Biochemist: An arginine on a target helix meets a phenylalanine, a glutamine and an aspartate from our 92-residue minibinder. The target is Conditioned medium-induced protein 4 from Salinirubellus, possibly just one domain.

Its sequence is: MQTNDRVERLKQLYIDLGGEPTSTERQHARRGDFPDEATVDERLGRVVERMRERYGFRTSLDRPALVTVVRGYYAGRSDAEVAAHLGVSPETVARARVNLHLFRPADTEATFDVDALRTLLDGGASVADAAAELGVAPSTAGEYAHVLRVQQDARVSGYRYPEEFEELLEVDTERLGRTYRTDRRTMEEVVD

The starting binder is: PSPAVLALAEKMLRLYRELQAEPGGEEALIELIFDMQDERDEVRARPNPSPAEIAFLTKAIAGVKRFMDETPGAPDEEAERRVREILAEAAQ

Backbone model:
């Protein structure tokens, strides 16, 4: 109950301060355009759909659920927490998260040398041959090979999709938290 | 089993035969495993999940992994028989 009132108050405060619901980019780029043509969630969903078209990945999660996966990742939620929210298994969340180029260190942590697997696969070895060289089960090597392929796709794309997600979420966060903005200090800490 | 589950089972047999004819299809088997895992999660999320479909997909997933681990793509009648046994067991 009070959560809805708080959200409405933050939206009104943002508008009162002369901000558009959209980023400075939108305000800068378009005459007469208003940011409320598309919500942040709708824009995240369009990025997700562009990824599905480009990479052809498959998932049981619909677009709103995939947007929840994106938001959960950047909110620091575990795959289990997101899965509980969505009513699906953590495995389903993890696969969707990887396909969206949103990685965790554990995705490539194994009892064997995943960097060696990457090198063998990049050199043209089959999954079966790489598995034999590393002494791992072919099905295990194949599962990690999928993660490594998606990581390569992300590198080839210059991480454009995580960047798009971050821009949309930073704009949304900036709008909602304008009174307590600390962006300059945060950037200086990263540089330092 | 539902038509979606049966289609995955038929894809399993088709991909297995393609592997027998030409090595290097392991990526397709991994994709099939992921498709089966996704279908199993979808079945589990239904208001009235079918235990039989969940069990079939669970056995099929394990069977594809076992095939990959024990049969490195060489053609033979034994490997085809094992795939048919996996499908038959999963259908119980």
């Amino acid at each position: 109950m009070q959560t809805n009132d708080r959200v409405e108050r933050l939206k009104q405060l943002y508008i009162d301060l002369g901000g558009e619901p959209t980023s400075t980019e939108r305000q800068h780029a378009r005459r007469g355009d208003f940011p409320d043509e598309a919500t942040v969630d709708e824009r995240l969903g369009r990025v997700v759909e562009r990824m599905r078209e480009r990479y052809g990945f498959r998932t049981s999660l619909d677009r709103p659920a995939l947007v929840t996966v994106v938001r959960g990742y950047y909110a620091g939620r575990s795959d289990a927490e997101v899965a509980a929210h969505l009513g699906v298994s953590p495995e389903t969340v993890a696969r969707a998260r990887v396909n969206l180029h949103l990685f965790r260190p554990a995705d490539t942590e194994a009892t064997f040398d995943v960097d060696a697997l990457r090198t063998l696969l990049d050199g043209g070895a089959s999954v079966a041959d790489a598995a034999a060289e590393l002494g791992v089960a072919p099905s295990t090597a194949g599962e990690y090979a999928h993660v490594l392929r998606v990581q390569q796709d992300a590198r080839v794309s210059g991480y454009r999709y995580p960047e798009e997600f971050e821009e949309l979420l930073e704009v949304d966060t900036e709008r909602l938290g304008r009174t307590y903005r600390t962006d300059r200090r945060t950037m200086e800490e990263v540089v330092d | 089993p539902s038509p979606a589950v049966l289609a995955l089972a038929e894809k399993m047999l088709r991909l297995y035969r393609e592997l027998q004819a030409e090595p290097g299809g392991e990526e397709a088997l991994i994709e099939l495993i992921f498709d089966m895992q996704d279908e199993r999660d979808e079945v589990r999320a239904r208001p009235n999940p079918s235990p039989a479909e969940i069990a079939f997909l669970t056995k099929a997933i394990a069977g594809v992994k076992r095939f990959m681990d024990e049969t490195p793509g060489a053609p033979d009648e034994e490997a085809e028989r094992r795939v048919r046994e996996i499908l038959a067991e999963a259908a119980q």

Structural biologist: That is target Arg95, facing the binder's second helix. Every structure and verdict here comes from computation, not measurement. Each mutant is built on and compared with the incumbent, the best design so far.

Biochemist: What does A45R do to affinity?

Structural biologist: It raises predicted affinity and becomes the incumbent. On binder helix 2, Ala45 only grazes target Gly87, whereas arginine lies against Gly87 and Val88 in that loop. The longer reach probably helps, though the pose also shifts.

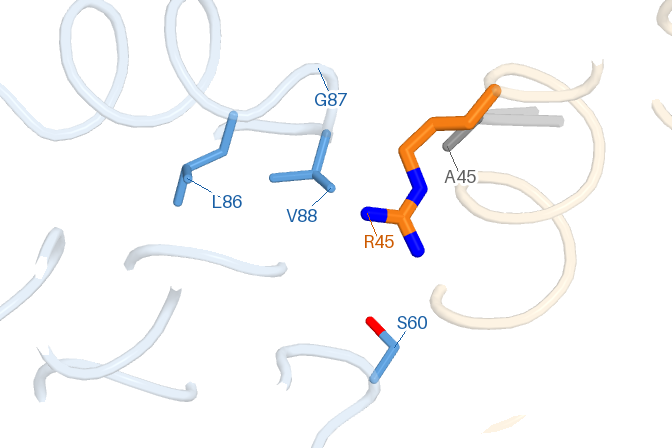
A45R beside target Ser60, Leu86, Gly87 and Val88, with the old side chain gray, the new one orange and target residues blue. Here and below, any dashes link polar atoms that lie close in one sampled model; a bond that most other predictions lack is treated as absent in the text.

Biochemist: How does a mutant combining L15K, E22Q and F34W fare?

Structural biologist: Better, by prediction, so all three carry forward. On binder helix 2, Trp34 meets target Arg95 and His146, as phenylalanine does. Binder Lys15, on helix 1, brings a like charge near target Arg58, while loop position 22 makes no lasting contact either way. The pose shifts, and these contacts don't explain the gain.

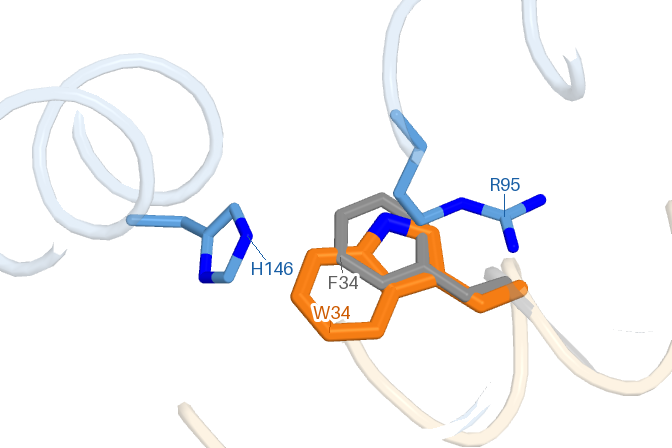
F34W beside target Arg95 and His146.

Biochemist: Is D41Y a gain, a loss or neutral?

Structural biologist: A predicted loss. Binder Asp41, on helix 2, hydrogen-bonds to target Thr92 and the Ser89 backbone. Tyrosine bonds to the target's Val88 backbone instead, and binder Gln37 loses its bond to target Arg95. New contacts elsewhere apparently cannot compensate.

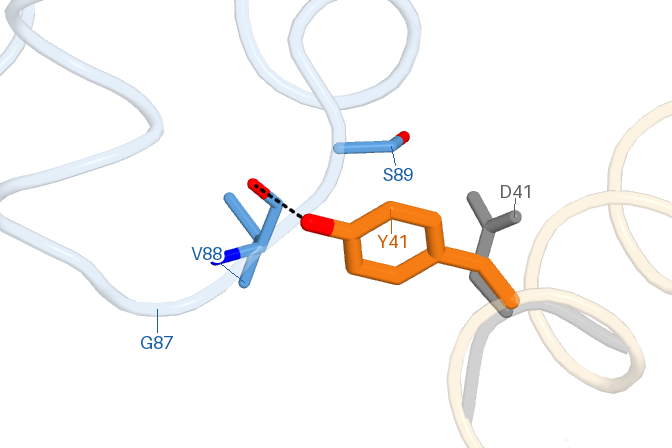
D41Y beside target Gly87, Val88 and Ser89, with the old binder laid onto the new pose.

Biochemist: Q37W: good idea or bad for binding?

Structural biologist: Bad; modelled binding drops sharply. Binder Gln37, on helix 2, hydrogen-bonds to target Arg95, while tryptophan merely brushes Arg95 and Glu143. The indole lacks glutamine's oxygen for accepting that bond, which may explain the damage.

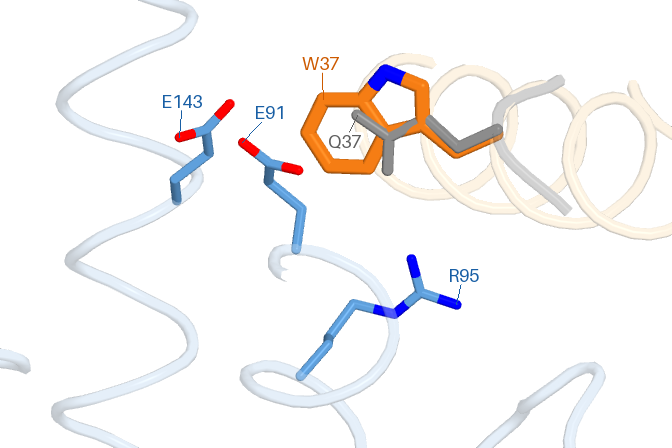
Q37W beside target Glu91, Arg95 and Glu143.

Biochemist: Does E26Y enhance binding?

Structural biologist: No, it reduces predicted binding. Binder Glu26, on helix 2, rests against target Val127 and Ala128. Tyrosine keeps both and adds target Pro138, so the contacts offer no clear reason for the loss.

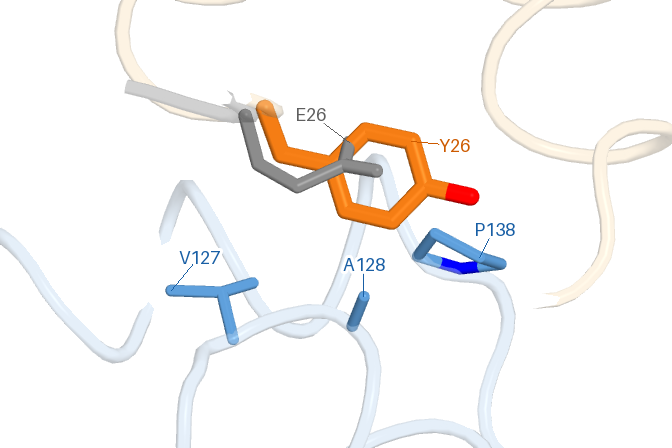
E26Y beside target Val127, Ala128 and Pro138.

Biochemist: What happens to affinity with M68N?

Structural biologist: Computed affinity falls steeply. Binder Met68, on helix 3, nestles against target Ser139; the shorter, polar asparagine scarcely reaches it or Pro138. Binder Glu26 also loses contact with target Ala128. Methionine seems to fill space that asparagine cannot.

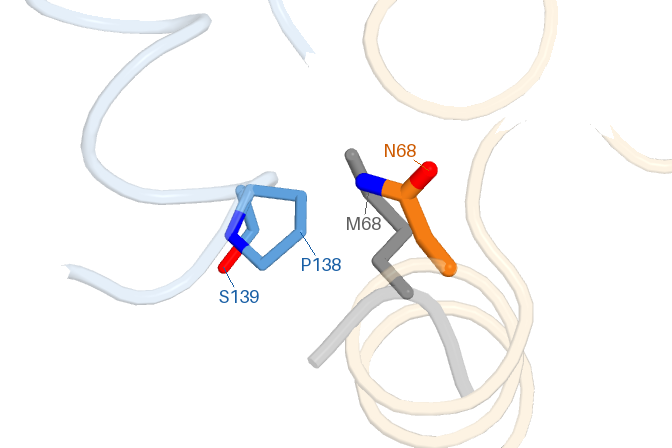
M68N beside target Pro138 and Ser139.

Biochemist: How does R45M compare with the incumbent?

Structural biologist: It is predicted to fare worse. Methionine retains the arginine's contact with target Val88 but gives up Gly87. It also removes the positive charge, so either change could matter.

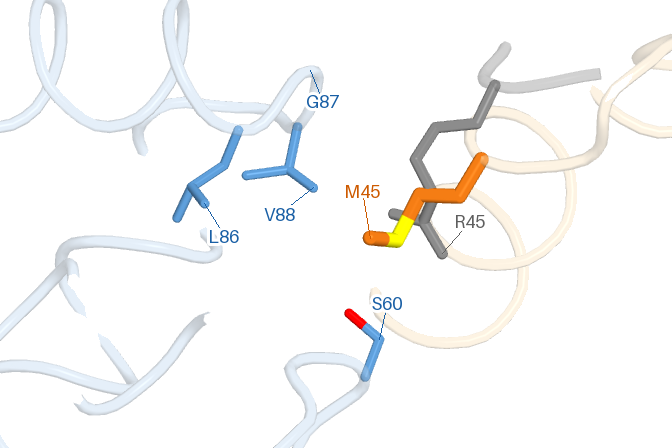
R45M beside target Ser60, Leu86, Gly87 and Val88.

Biochemist: How would you label R45K: gain, loss or neutral?

Structural biologist: Neutral in the predictions, so binder Arg45 stays. Lysine only skims target Leu86, Gly87 and Val88, yet does about as well as the snugger arginine. Given the alanine and methionine results, a long, positive side chain may count for more than close packing.

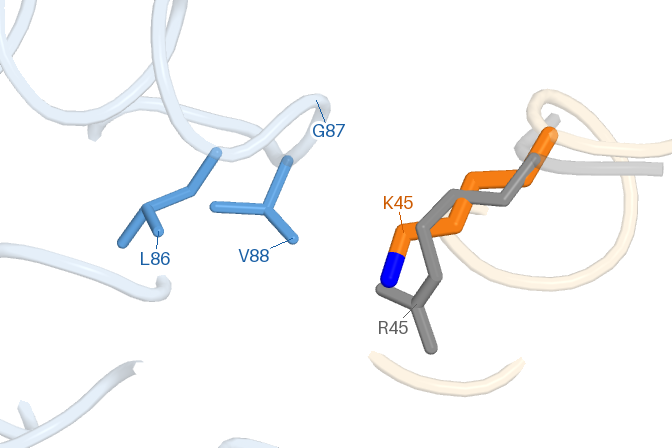
R45K beside target Leu86, Gly87 and Val88.

Biochemist: And swapping back with W34F, good idea or bad?

Structural biologist: Good; expected affinity rises, giving a new incumbent. Phenylalanine keeps target Arg95 and His146 and adds Glu143. Binder Asp38 gains hydrogen bonds to target Thr92 and the Ser60 backbone, while target Arg58 gains contact with binder Leu19 but loses a salt bridge to binder Glu31. The smaller ring may seat the helix better. The earlier gain therefore seems due to L15K, E22Q or both.

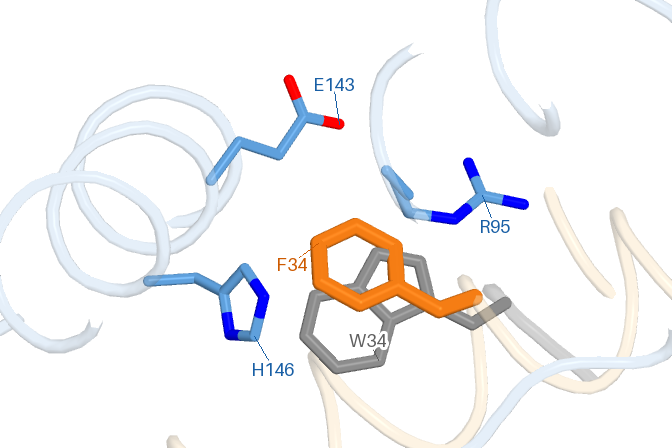
W34F beside target Arg95, Glu143 and His146.

Biochemist: Does K65R strengthen binding?

Structural biologist: No, predicted binding is essentially unaltered, and binder Lys65 stays. From helix 3, either side chain touches target Ser139 and forms a salt bridge with Glu143, so either positive group appears to serve.

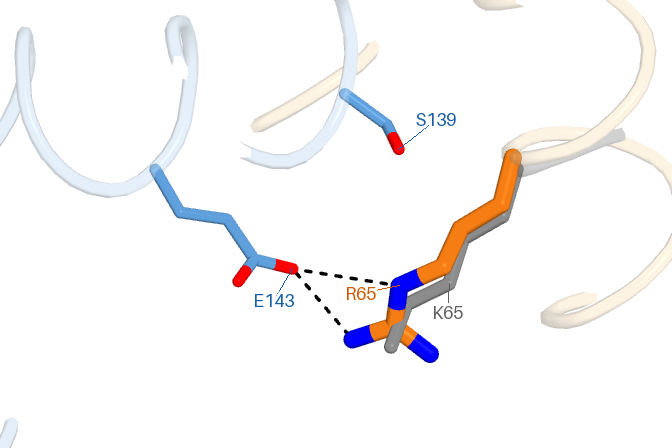
K65R beside target Ser139 and Glu143.

Biochemist: What does D41S do to affinity?

Structural biologist: It greatly lowers predicted affinity. Binder Asp41 sits against target Val88 and Ser89, hydrogen-bonding to Thr92 and to Ser89's backbone and side chain. Serine manages only a glancing contact with Ser89. With tyrosine also losing, this spot seems to suit a compact carboxylate better than a hydroxyl.

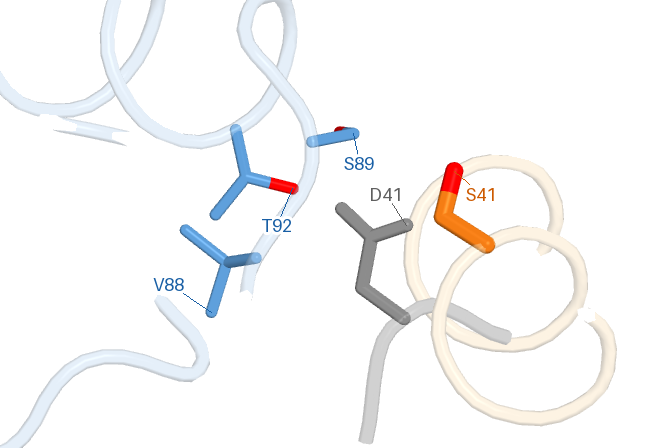
D41S beside target Val88, Ser89 and Thr92.

Biochemist: How does the I30D mutant fare?

Structural biologist: Far worse, by prediction. Binder Ile30, on helix 2, covers target Ser139 and Gly142. With aspartate, the binder cannot be placed reliably, so its new contacts are unknown. Burying a negative charge near target Glu143 is a plausible cost.

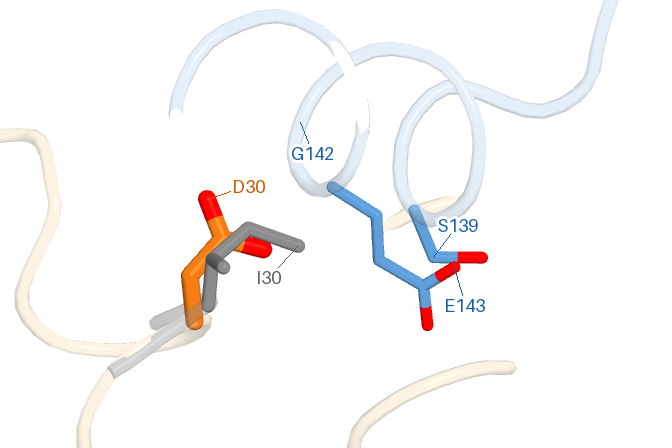
I30D with target Ser139, Gly142 and Glu143.

Biochemist: Gain, loss or neutral for I30Y, D38R and G73Y together?

Structural biologist: A large predicted loss, with no trustworthy binding arrangement. Arginine replaces binder Asp38, the helix 2 salt-bridge partner of target Arg95, and could repel it. Tyrosines might crowd the target where binder Ile30 meets Gly142 and where binder loop residue Gly73 grazes Ala128. No single swap can be blamed.

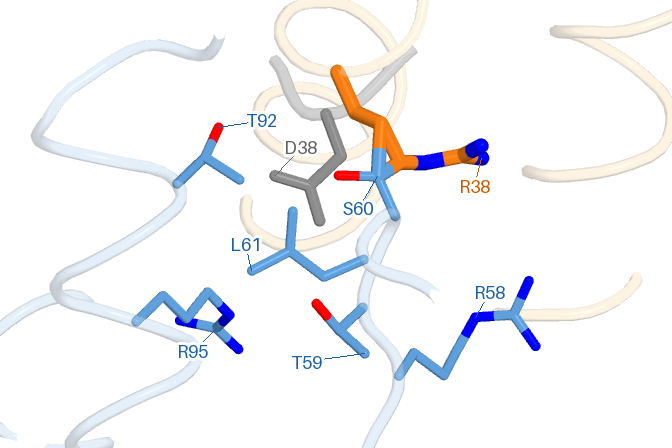
D38R with target Arg58, Thr59, Ser60, Leu61, Thr92 and Arg95.

Biochemist: Is L6A a good or bad idea?

Structural biologist: Neither, really; modelled binding holds steady and the incumbent stays. Neither leucine nor alanine at this helix 1 position consistently touches the target, which probably explains it.

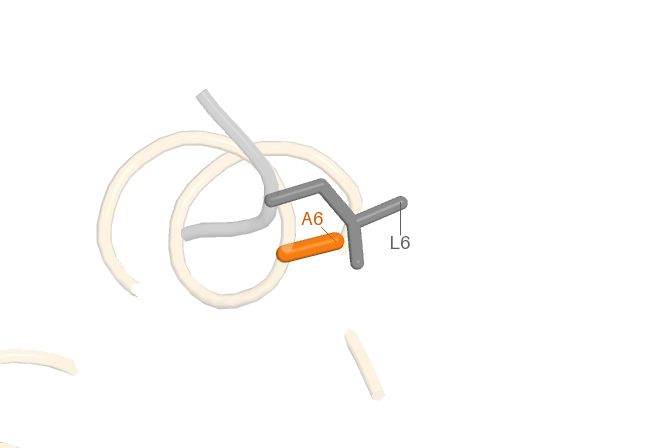
L6A, with no target residue close enough to draw.

Biochemist: Does D38P enhance binding?

Structural biologist: No, it severely reduces predicted binding. Binder Asp38 pairs with target Arg95 and hydrogen-bonds to Thr92 and the Ser60 backbone; proline just brushes Ser60. Binder Asp41 also loses its packing and backbone bond with target Ser89. Besides removing the carboxylate, proline may distort the helix.

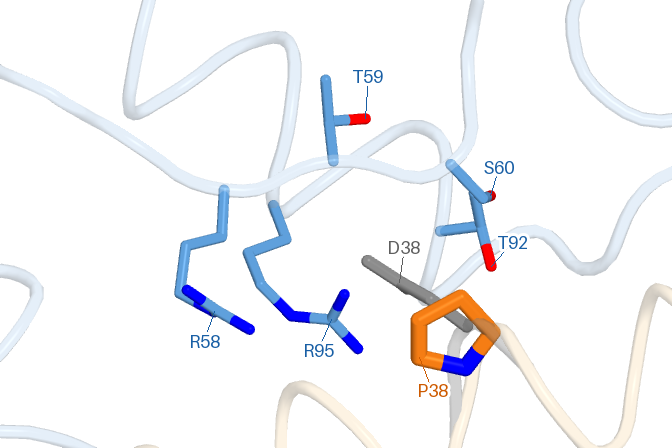
D38P beside target Arg58, Thr59, Ser60, Thr92 and Arg95.

Biochemist: Which design comes out best overall?

Structural biologist: The one carrying L15K, E22Q and A45R, with binder Phe34 restored. It is predicted to bind far better than the start, with a confidently modelled interface.

Its sequence is: PSPAVLALAEKMLRKYRELQAQPGGEEALIELIFDMQDERDEVRRRPNPSPAEIAFLTKAIAGVKRFMDETPGAPDEEAERRVREILAEAAQ

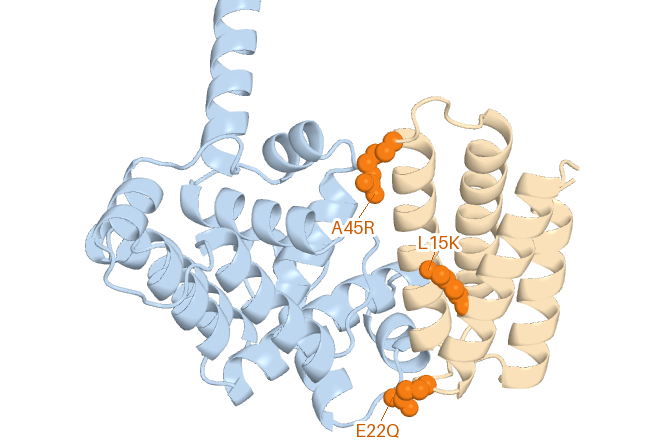
The whole final complex, with the target pale blue, the binder pale orange and side chains that differ from the start as orange spheres.

Biochemist: So what does this target want from a binder?

Structural biologist: The predictions favor hydrogen-bond acceptors along binder helix 2: Gln37 and Asp38 facing target Arg95, and Asp41 facing target Ser89 and Thr92. On the same helix, they prefer hydrophobic Ile30, phenylalanine over tryptophan at 34, glutamate over tyrosine at 26, and arginine or lysine at 45. On helix 3, they favor Met68 against target Ser139 and accept lysine or arginine at 65 opposite target Glu143.

They argue against putting short polar residues at binder positions 30 and 68, giving up the acceptors at 37, 38 and 41, or assuming that a bigger aromatic side chain will fit better.